Side-chain substitutions in a nanobody designed against desulfoferrodoxin

The target is desulfoferrodoxin from Eubacteriales, an iron protein that reduces superoxide. The site addressed here spans several strands, which carry Ile52, Asn54, Arg61, Ser63 and Val100, together with the loops around Asn66 and Lys98 and a helical residue, Glu47. The binder is a nanobody (VHH), and both chains are numbered sequentially, without an antibody numbering scheme. All structures and binding outcomes below are computed, and none has been measured.

Target sequence: MMSESRFYICEKCGNVVGMIHDAGVPLKCCGTEMKHLAPQSCDESYEKHIPIVNYDGERVRVSVGNILHPMTDKHNISWIYLQTDRGGQRKCLEQGGKPVATFSLIDEKPLSVYAFCSNHGIWKTDVN

Starting nanobody: EVQLVESGGGLVQAGGSLRLSCVASGIGFDLFHMAWYRQPPGNERDWVATINPLFIYYADSVKGRFTVSRDNAKNTLYLQMNSLEPEDTATYYCWDLFDDIWGQGTLVTVSS

Predicted complex (target, then binder):
Amino acid sequence: MMSESRFYICEKCGNVVGMIHDAGVPLKCCGTEMKHLAPQSCDESYEKHIPIVNYDGERVRVSVGNILHPMTDKHNISWIYLQTDRGGQRKCLEQGGKPVATFSLIDEKPLSVYAFCSNHGIWKTDVN
Amino acid sequence: EVQLVESGGGLVQAGGSLRLSCVASGIGFDLFHMAWYRQPPGNERDWVATINPLFIYYADSVKGRFTVSRDNAKNTLYLQMNSLEPEDTATYYCWDLFDDIWGQGTLVTVSS
């Protein structure tokens, strides 16, 4: 519960924020309450957006999509986020690169990986 | 320092079988998101199959005839090719999709 990241988006301007500490007051942007950015669970585009994860005890390697997701300026994976039992790591991805990331862990256990698509929302895989 | 080396190619009669191997070497290297591609003479590389922790996918042209497998203890990726046809003639490559590393290829020639 405390270890799960919560992300929010402004539907007007597209700002995305992550909540570090939740005091119970709604976030506002552009005059309106920000919307919880919930991981997608629909069948549409699942194979193209699923974070595929490998954990070897020291590193977490992530690739997004069964066939790698596009990385153009108009359609890309913008960042990959690793949630651990102690916090999280976020890696921003560059256009023209590959939708992959590697995370090193010290004294923490990986819990979940999130990937954010510029066009199709946020996608999540639990690490076992 | 990481290298992929394919082997097992050769000349085979139509209807025959071959098993290709792709051995990965390098300290700390583990197979993760891998693929087989092939390049027919005079043509571009074509996707054959992909294997990762969640899925194994095949191109329509090889479904039911080709099987990908891996042996993690040996860091080896395999491609079992059955019911080969002359159209399968190509240089076959393995690709480490995550690290963007290609092997040198192994030639398969299927005679009619």

Each trial modifies the nanobody and is compared with the parent, meaning the best design up to that point.

The first trial, Pro53→Ile in CDR2, ranks far worse. The proline rests against target Ile52, whereas the variant cannot be placed reliably on the target. Isoleucine is also nonpolar, so the cost may lie in its branched bulk or in losing proline's restraint on the loop.

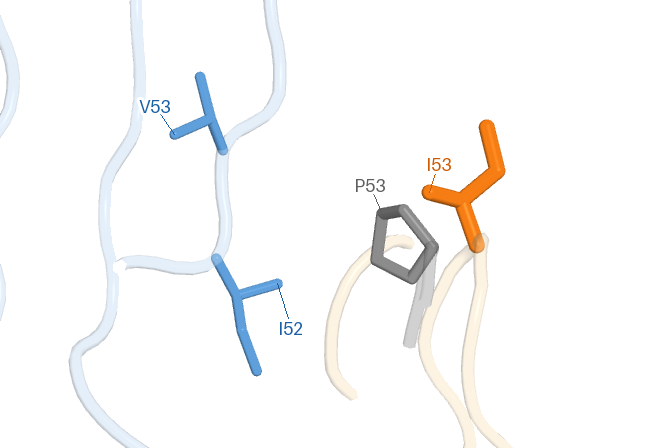
Pro53→Ile, overlaid on the parent's pose near target Ile52 and Val53, with the old side chain gray, the new one orange and target residues blue. Dashes in these pictures mark polar contacts in a single prediction; the text follows the consensus of the predictions, so the two can differ.

Pro53→Leu/Leu54→Met/Asp100→Tyr gives a poorer predicted binder. In the parent, both CDR2 residues lie against target Ile52, while Asp100 in CDR3 only grazes target Lys98. The variant's pose is uncertain, and the loss cannot be assigned to one substitution.

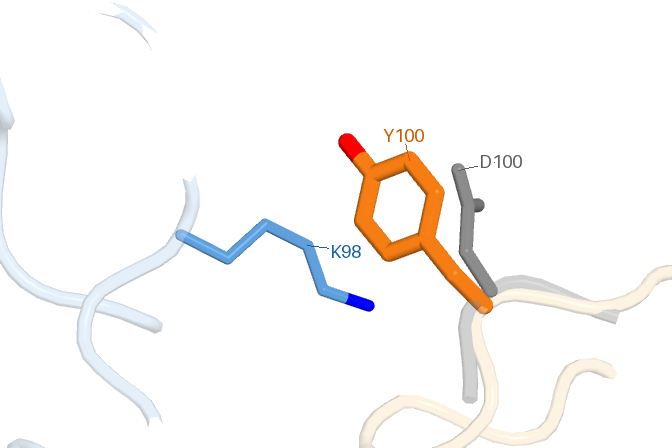
Asp100→Tyr, overlaid on the parent's pose near target Lys98.

With Phe32→Gln/Phe55→Tyr/Tyr57→Asp, predicted affinity is lower. Phe32 in CDR1 covers the target strands from Ile52 to Asn54 and from Arg61 to Ser63. In CDR2, Phe55 meets target Tyr46 and Asn66, and Tyr57 hydrogen-bonds to target Glu47. No dependable pose emerges, but glutamine would offer less nonpolar surface, and aspartate could repel Glu47.

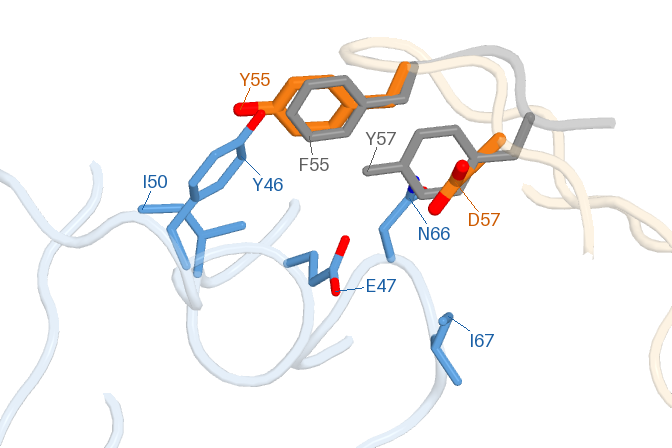
Phe55→Tyr/Tyr57→Asp, with target Tyr46, Glu47 and Asn66.

Predicted binding is much weaker for His33→Asn/Thr50→Ser/Phe98→Asp, and the binding mode becomes unclear. The parent's His33, in CDR1, hydrogen-bonds to target Ser63 and the Asn66 backbone, while Thr50 in CDR2 only brushes Asn66. Phe98 in CDR3 lies on target Arg61, Val62, Val100 and Ala101. A carboxylate on this largely nonpolar patch is a plausible cause, although it is not tested alone.

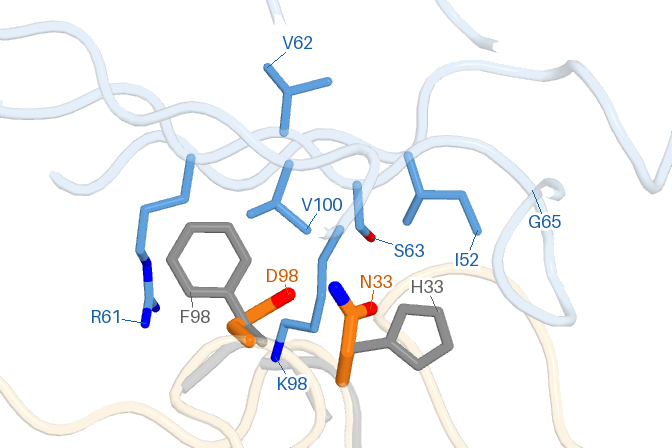
Phe98→Asp/His33→Asn, overlaid on the parent's pose near target Arg61, Val62, Ser63 and Val100.

Asp30→Asn/Phe32→Ile/Leu54→Pro ranks far worse. Asp30 in CDR1 makes a backbone hydrogen bond to target Arg61 but sits near the like charge of target Asp56. Any relief from neutralizing it may be outweighed by losing the Phe32 ring or constraining CDR2 where it meets target Ile52. The variant is too poorly placed to tell.

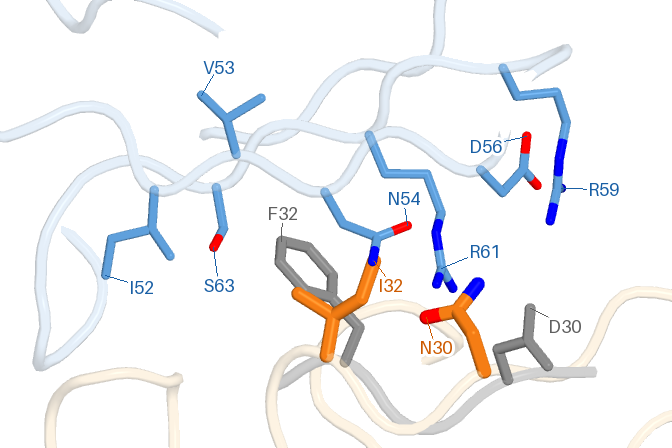
Phe32→Ile/Asp30→Asn, overlaid on the parent's pose near target Ile52, Asn54, Asp56 and Arg61.

Leu54→Met/Leu97→Ala/Asp100→Tyr is predicted to stabilize the complex and becomes the parent. The flexible methionine reaches beyond target Ile52 to Val53 and Thr125. In CDR3, alanine gives up leucine's packing on target Leu68 and its backbone hydrogen bond to target Lys98, but Tyr100 now spreads across target Leu68, Lys98 and Pro99. Binder Asp30 also gains a salt bridge to target Arg61, and binder Thr50 a hydrogen bond to the target's Asn66 backbone. Met54 and Tyr100 ranked worse earlier in company with Leu53, so the credit belongs to the combination.

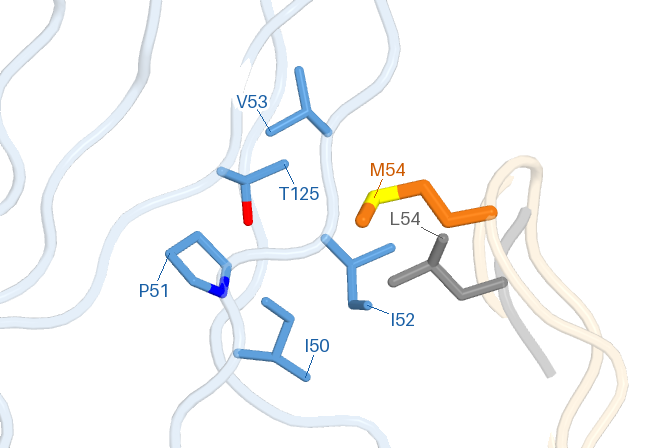
Leu54→Met, with target Ile52, Val53 and Thr125.

Phe32→Leu/Thr50→Leu is a poorer predicted binder, with no well-defined pose. It removes the ring that lies across target Ile52, Val53, Asn54 and Arg61, and puts a bulkier, nonpolar residue where threonine hydrogen-bonds to the target's Asn66 backbone. Either change could be responsible.

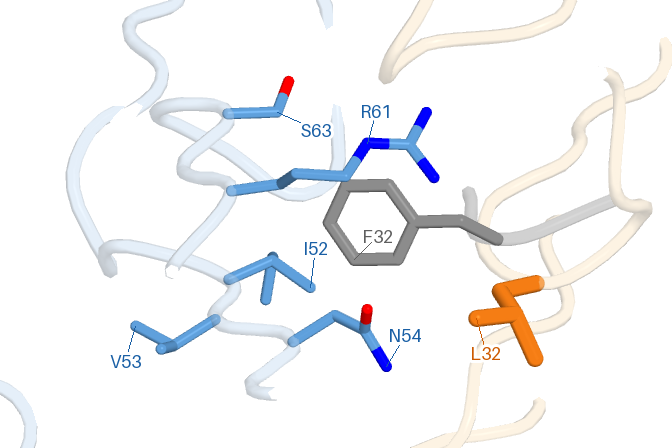
Phe32→Leu, with target Ile52, Asn54 and Arg61.

Phe29→Ile in CDR1 leaves predicted affinity about the same and is not kept. Neither side chain touches the target consistently, which probably explains the tolerance, although nearby Phe32 loses contact with target Ile52.

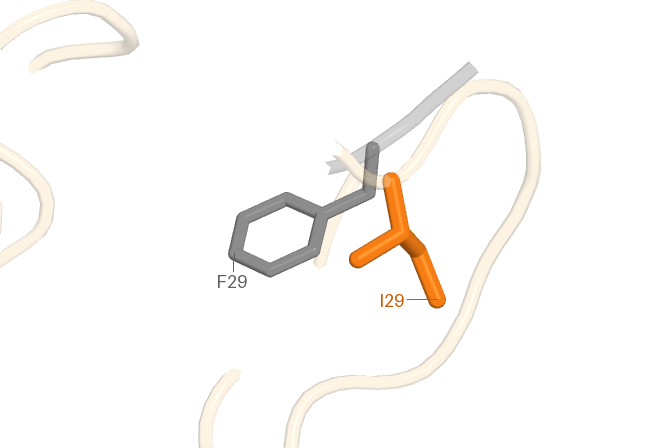
Phe29→Ile, with no target residue close enough to be drawn.

For Phe55→Leu/Tyr57→Phe/Asp99→Asn, the ranking is essentially unchanged, so the parent stays. Leucine surrenders packing on target Ile50 and Ile52 and only skims Asn66. Phe57 still leans on target Glu47 but lacks the hydroxyl to bond with it, and Asn99 in CDR3 loses a backbone hydrogen bond to target Lys98. These contacts may be dispensable, or their loss may be offset in a way the model does not reveal.

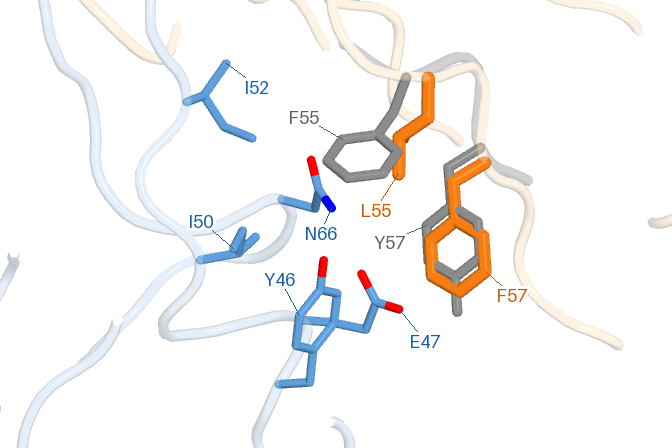
Phe55→Leu/Tyr57→Phe, with target Glu47, Ile50, Ile52 and Asn66.

Pro53→Leu on its own is predicted to destabilize the complex greatly. The proline now makes only light contact with target Val53 and Asn54, yet replacing it leaves the pose unresolved. This suggests an effect on loop shape more than on direct packing.

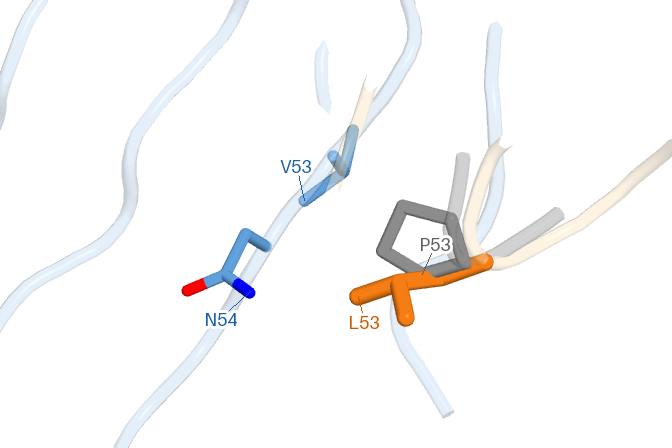
Pro53→Leu, with target Val53 and Asn54.

With Asp99→Gln, predicted binding is stronger, and the substitution is carried forward. The backbone hydrogen bond to target Lys98 persists, and binder Ala97 gains one to target Ser63. Glutamine adds no contact of its own, so the benefit may come from a subtle resettling of CDR3. Loss of the charge is not a sufficient explanation by itself, since the variant containing Asn99 brought no gain.

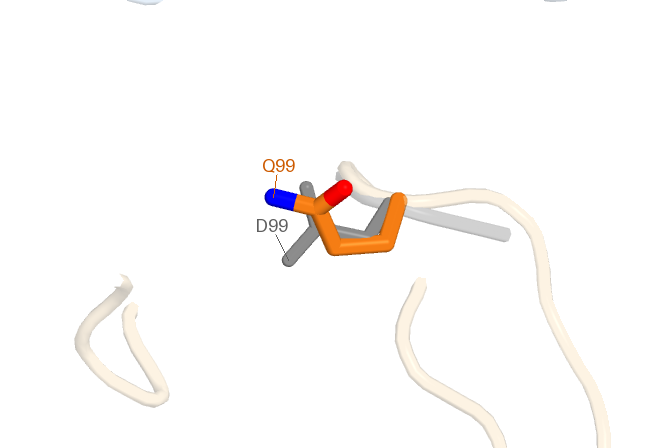
Asp99→Gln, with no target residue near enough to be drawn.

Tyr57→Arg/Tyr100→His has much lower predicted affinity. Arginine forms a salt bridge with target Glu47, and histidine retains the packing on target Lys98 and Pro99, so the local contacts do not explain the fall. Elsewhere, binder His33, Tyr37 and Phe55 lose packing on target Ser63, Leu68 and Ile50, respectively, suggesting a wider disturbance that the new charge pair does not repay.

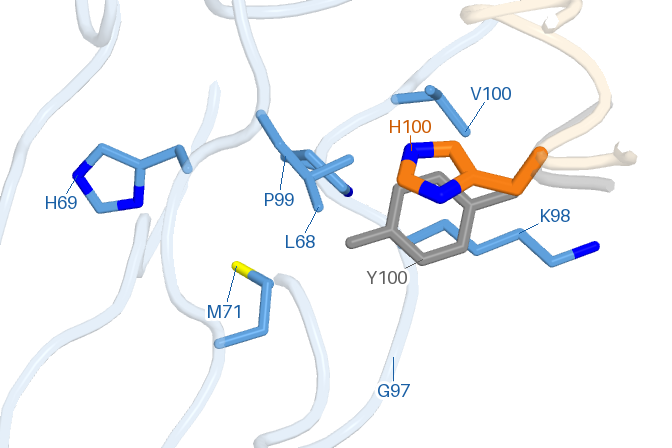
Tyr100→His, with target Leu68, Lys98 and Pro99.

Asp30→Tyr/Phe32→Leu/Ala97→Lys ranks far worse and yields no trustworthy placement. It removes both the salt bridge to target Arg61 and the ring that lies against that arginine. It also introduces a long, charged side chain where alanine's backbone bonds to target Ser63, and any of these changes could contribute.

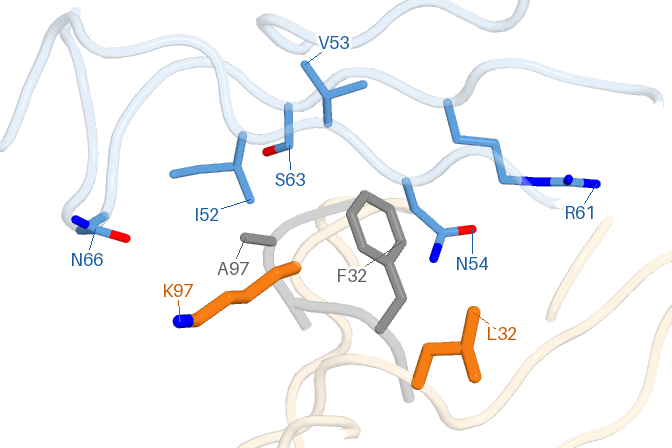
Phe32→Leu/Ala97→Lys, with target Asn54, Arg61 and Ser63.

Pro53→Leu, now in the parent containing Gln99, gives weaker predicted binding. Leucine packs against target Asn54, which proline only grazed, and binder Phe98 gains contact with target Ser63. However, binder His33 and Ala97 lose their packing and backbone hydrogen bond, respectively, at Ser63, and binder Phe55 leaves target Asn66. The larger residue appears to fit at its neighbors' expense.

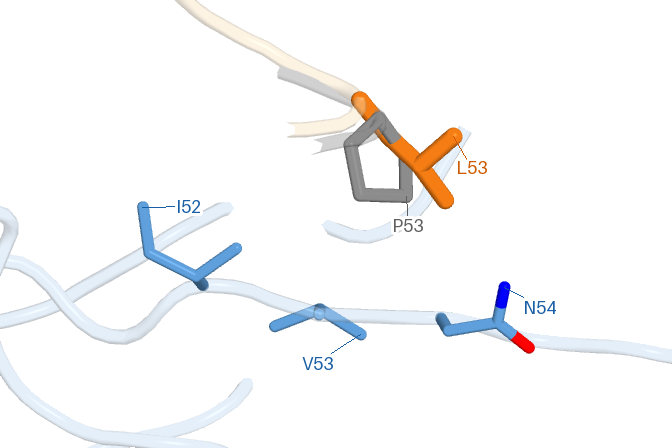
Pro53→Leu, with target Ile52, Val53 and Asn54.

Pro53→Leu/Tyr57→Gly is a better predicted binder and becomes the parent. Leucine again meets target Asn54, while glycine abandons tyrosine's hydrogen bond and packing with target Glu47. Binder Phe55 trades target Ile50 and Ile52 for Glu47 and keeps Asn66, and the Ala97 backbone bond to target Ser63 survives. Comparison with the preceding trial shows that Gly57 turns a loss into a gain, perhaps by giving CDR2 the room or flexibility to accommodate leucine. Glycine is not tested without Leu53.

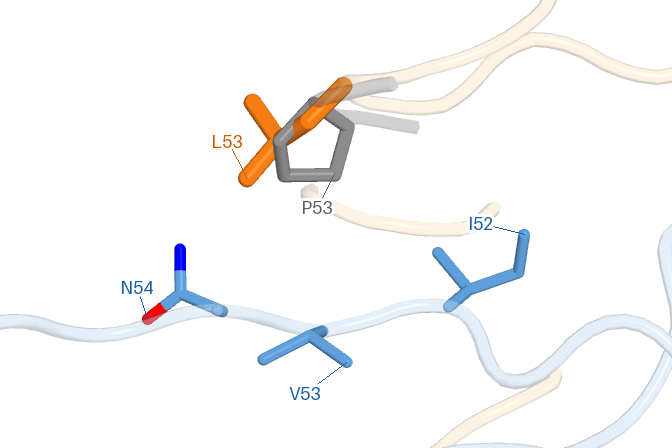
Pro53→Leu, with target Ile52, Val53 and Asn54.

Phe98→Tyr/Tyr100→Leu is predicted to destabilize the complex severely, and its pose is doubtful. The parent's Phe98 sits against target Arg61, Val62, Ser63 and Val100, where an added hydroxyl might be crowded or buried without a partner. Leucine may also cover target Lys98 and Pro99 less well than a flat ring does. The two effects cannot be separated.

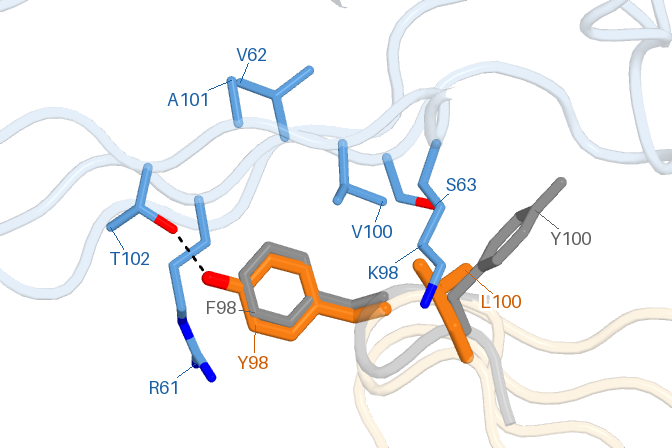
Phe98→Tyr/Tyr100→Leu, with target Arg61, Val62, Ser63, Lys98 and Val100.

The best design overall therefore carries Pro53→Leu/Leu54→Met/Tyr57→Gly/Leu97→Ala/Asp99→Gln/Asp100→Tyr. It ranks far better than the starting nanobody, although its modelled interface is only moderately certain.

Final nanobody: EVQLVESGGGLVQAGGSLRLSCVASGIGFDLFHMAWYRQPPGNERDWVATINLMFIGYADSVKGRFTVSRDNAKNTLYLQMNSLEPEDTATYYCWDAFQYIWGQGTLVTVSS

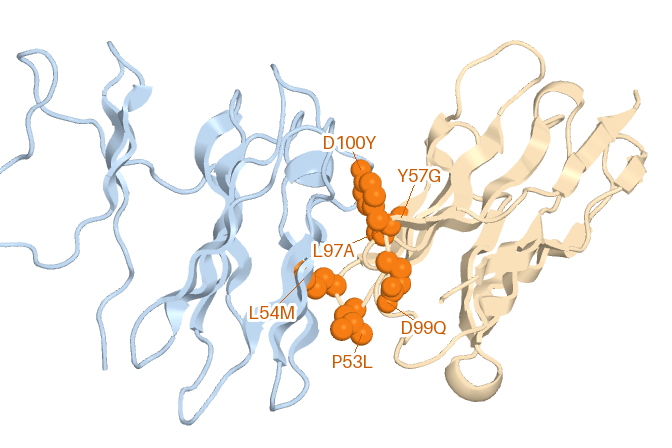
The final complex, with the target pale blue, the binder pale orange and the side chains that differ from the start as orange spheres.

Against this target, the predictions favor a binder that covers the strands with aromatic rings: Phe32 on target Asn54 and Arg61, and Phe98 on target Arg61, Val62, Ser63 and Val100. Every variant replacing either ring ranks worse, though always with other substitutions present. Binder Tyr100 covers target Lys98 and Pro99, the flexible Met54 reaches target Ile52 and Thr125, and Tyr37, Trp47, Trp95 and Trp102 meet the target's Ile67 and Leu68. The polar contacts retained are binder Asp30 with target Arg61, His33 with target Ser63 and the Gly65 backbone, and Thr50 and Asn52 with target Asn66.

The predictions also favor glutamine over aspartate at binder position 99, a small residue at 97 alongside Met54 and Tyr100, and leucine at 53 when paired with glycine at 57. They disfavor isoleucine or leucine at 53 while Tyr57 remains, and the tested combinations that place a charge at 57, 97 or 98, even when that charge forms a salt bridge with target Glu47.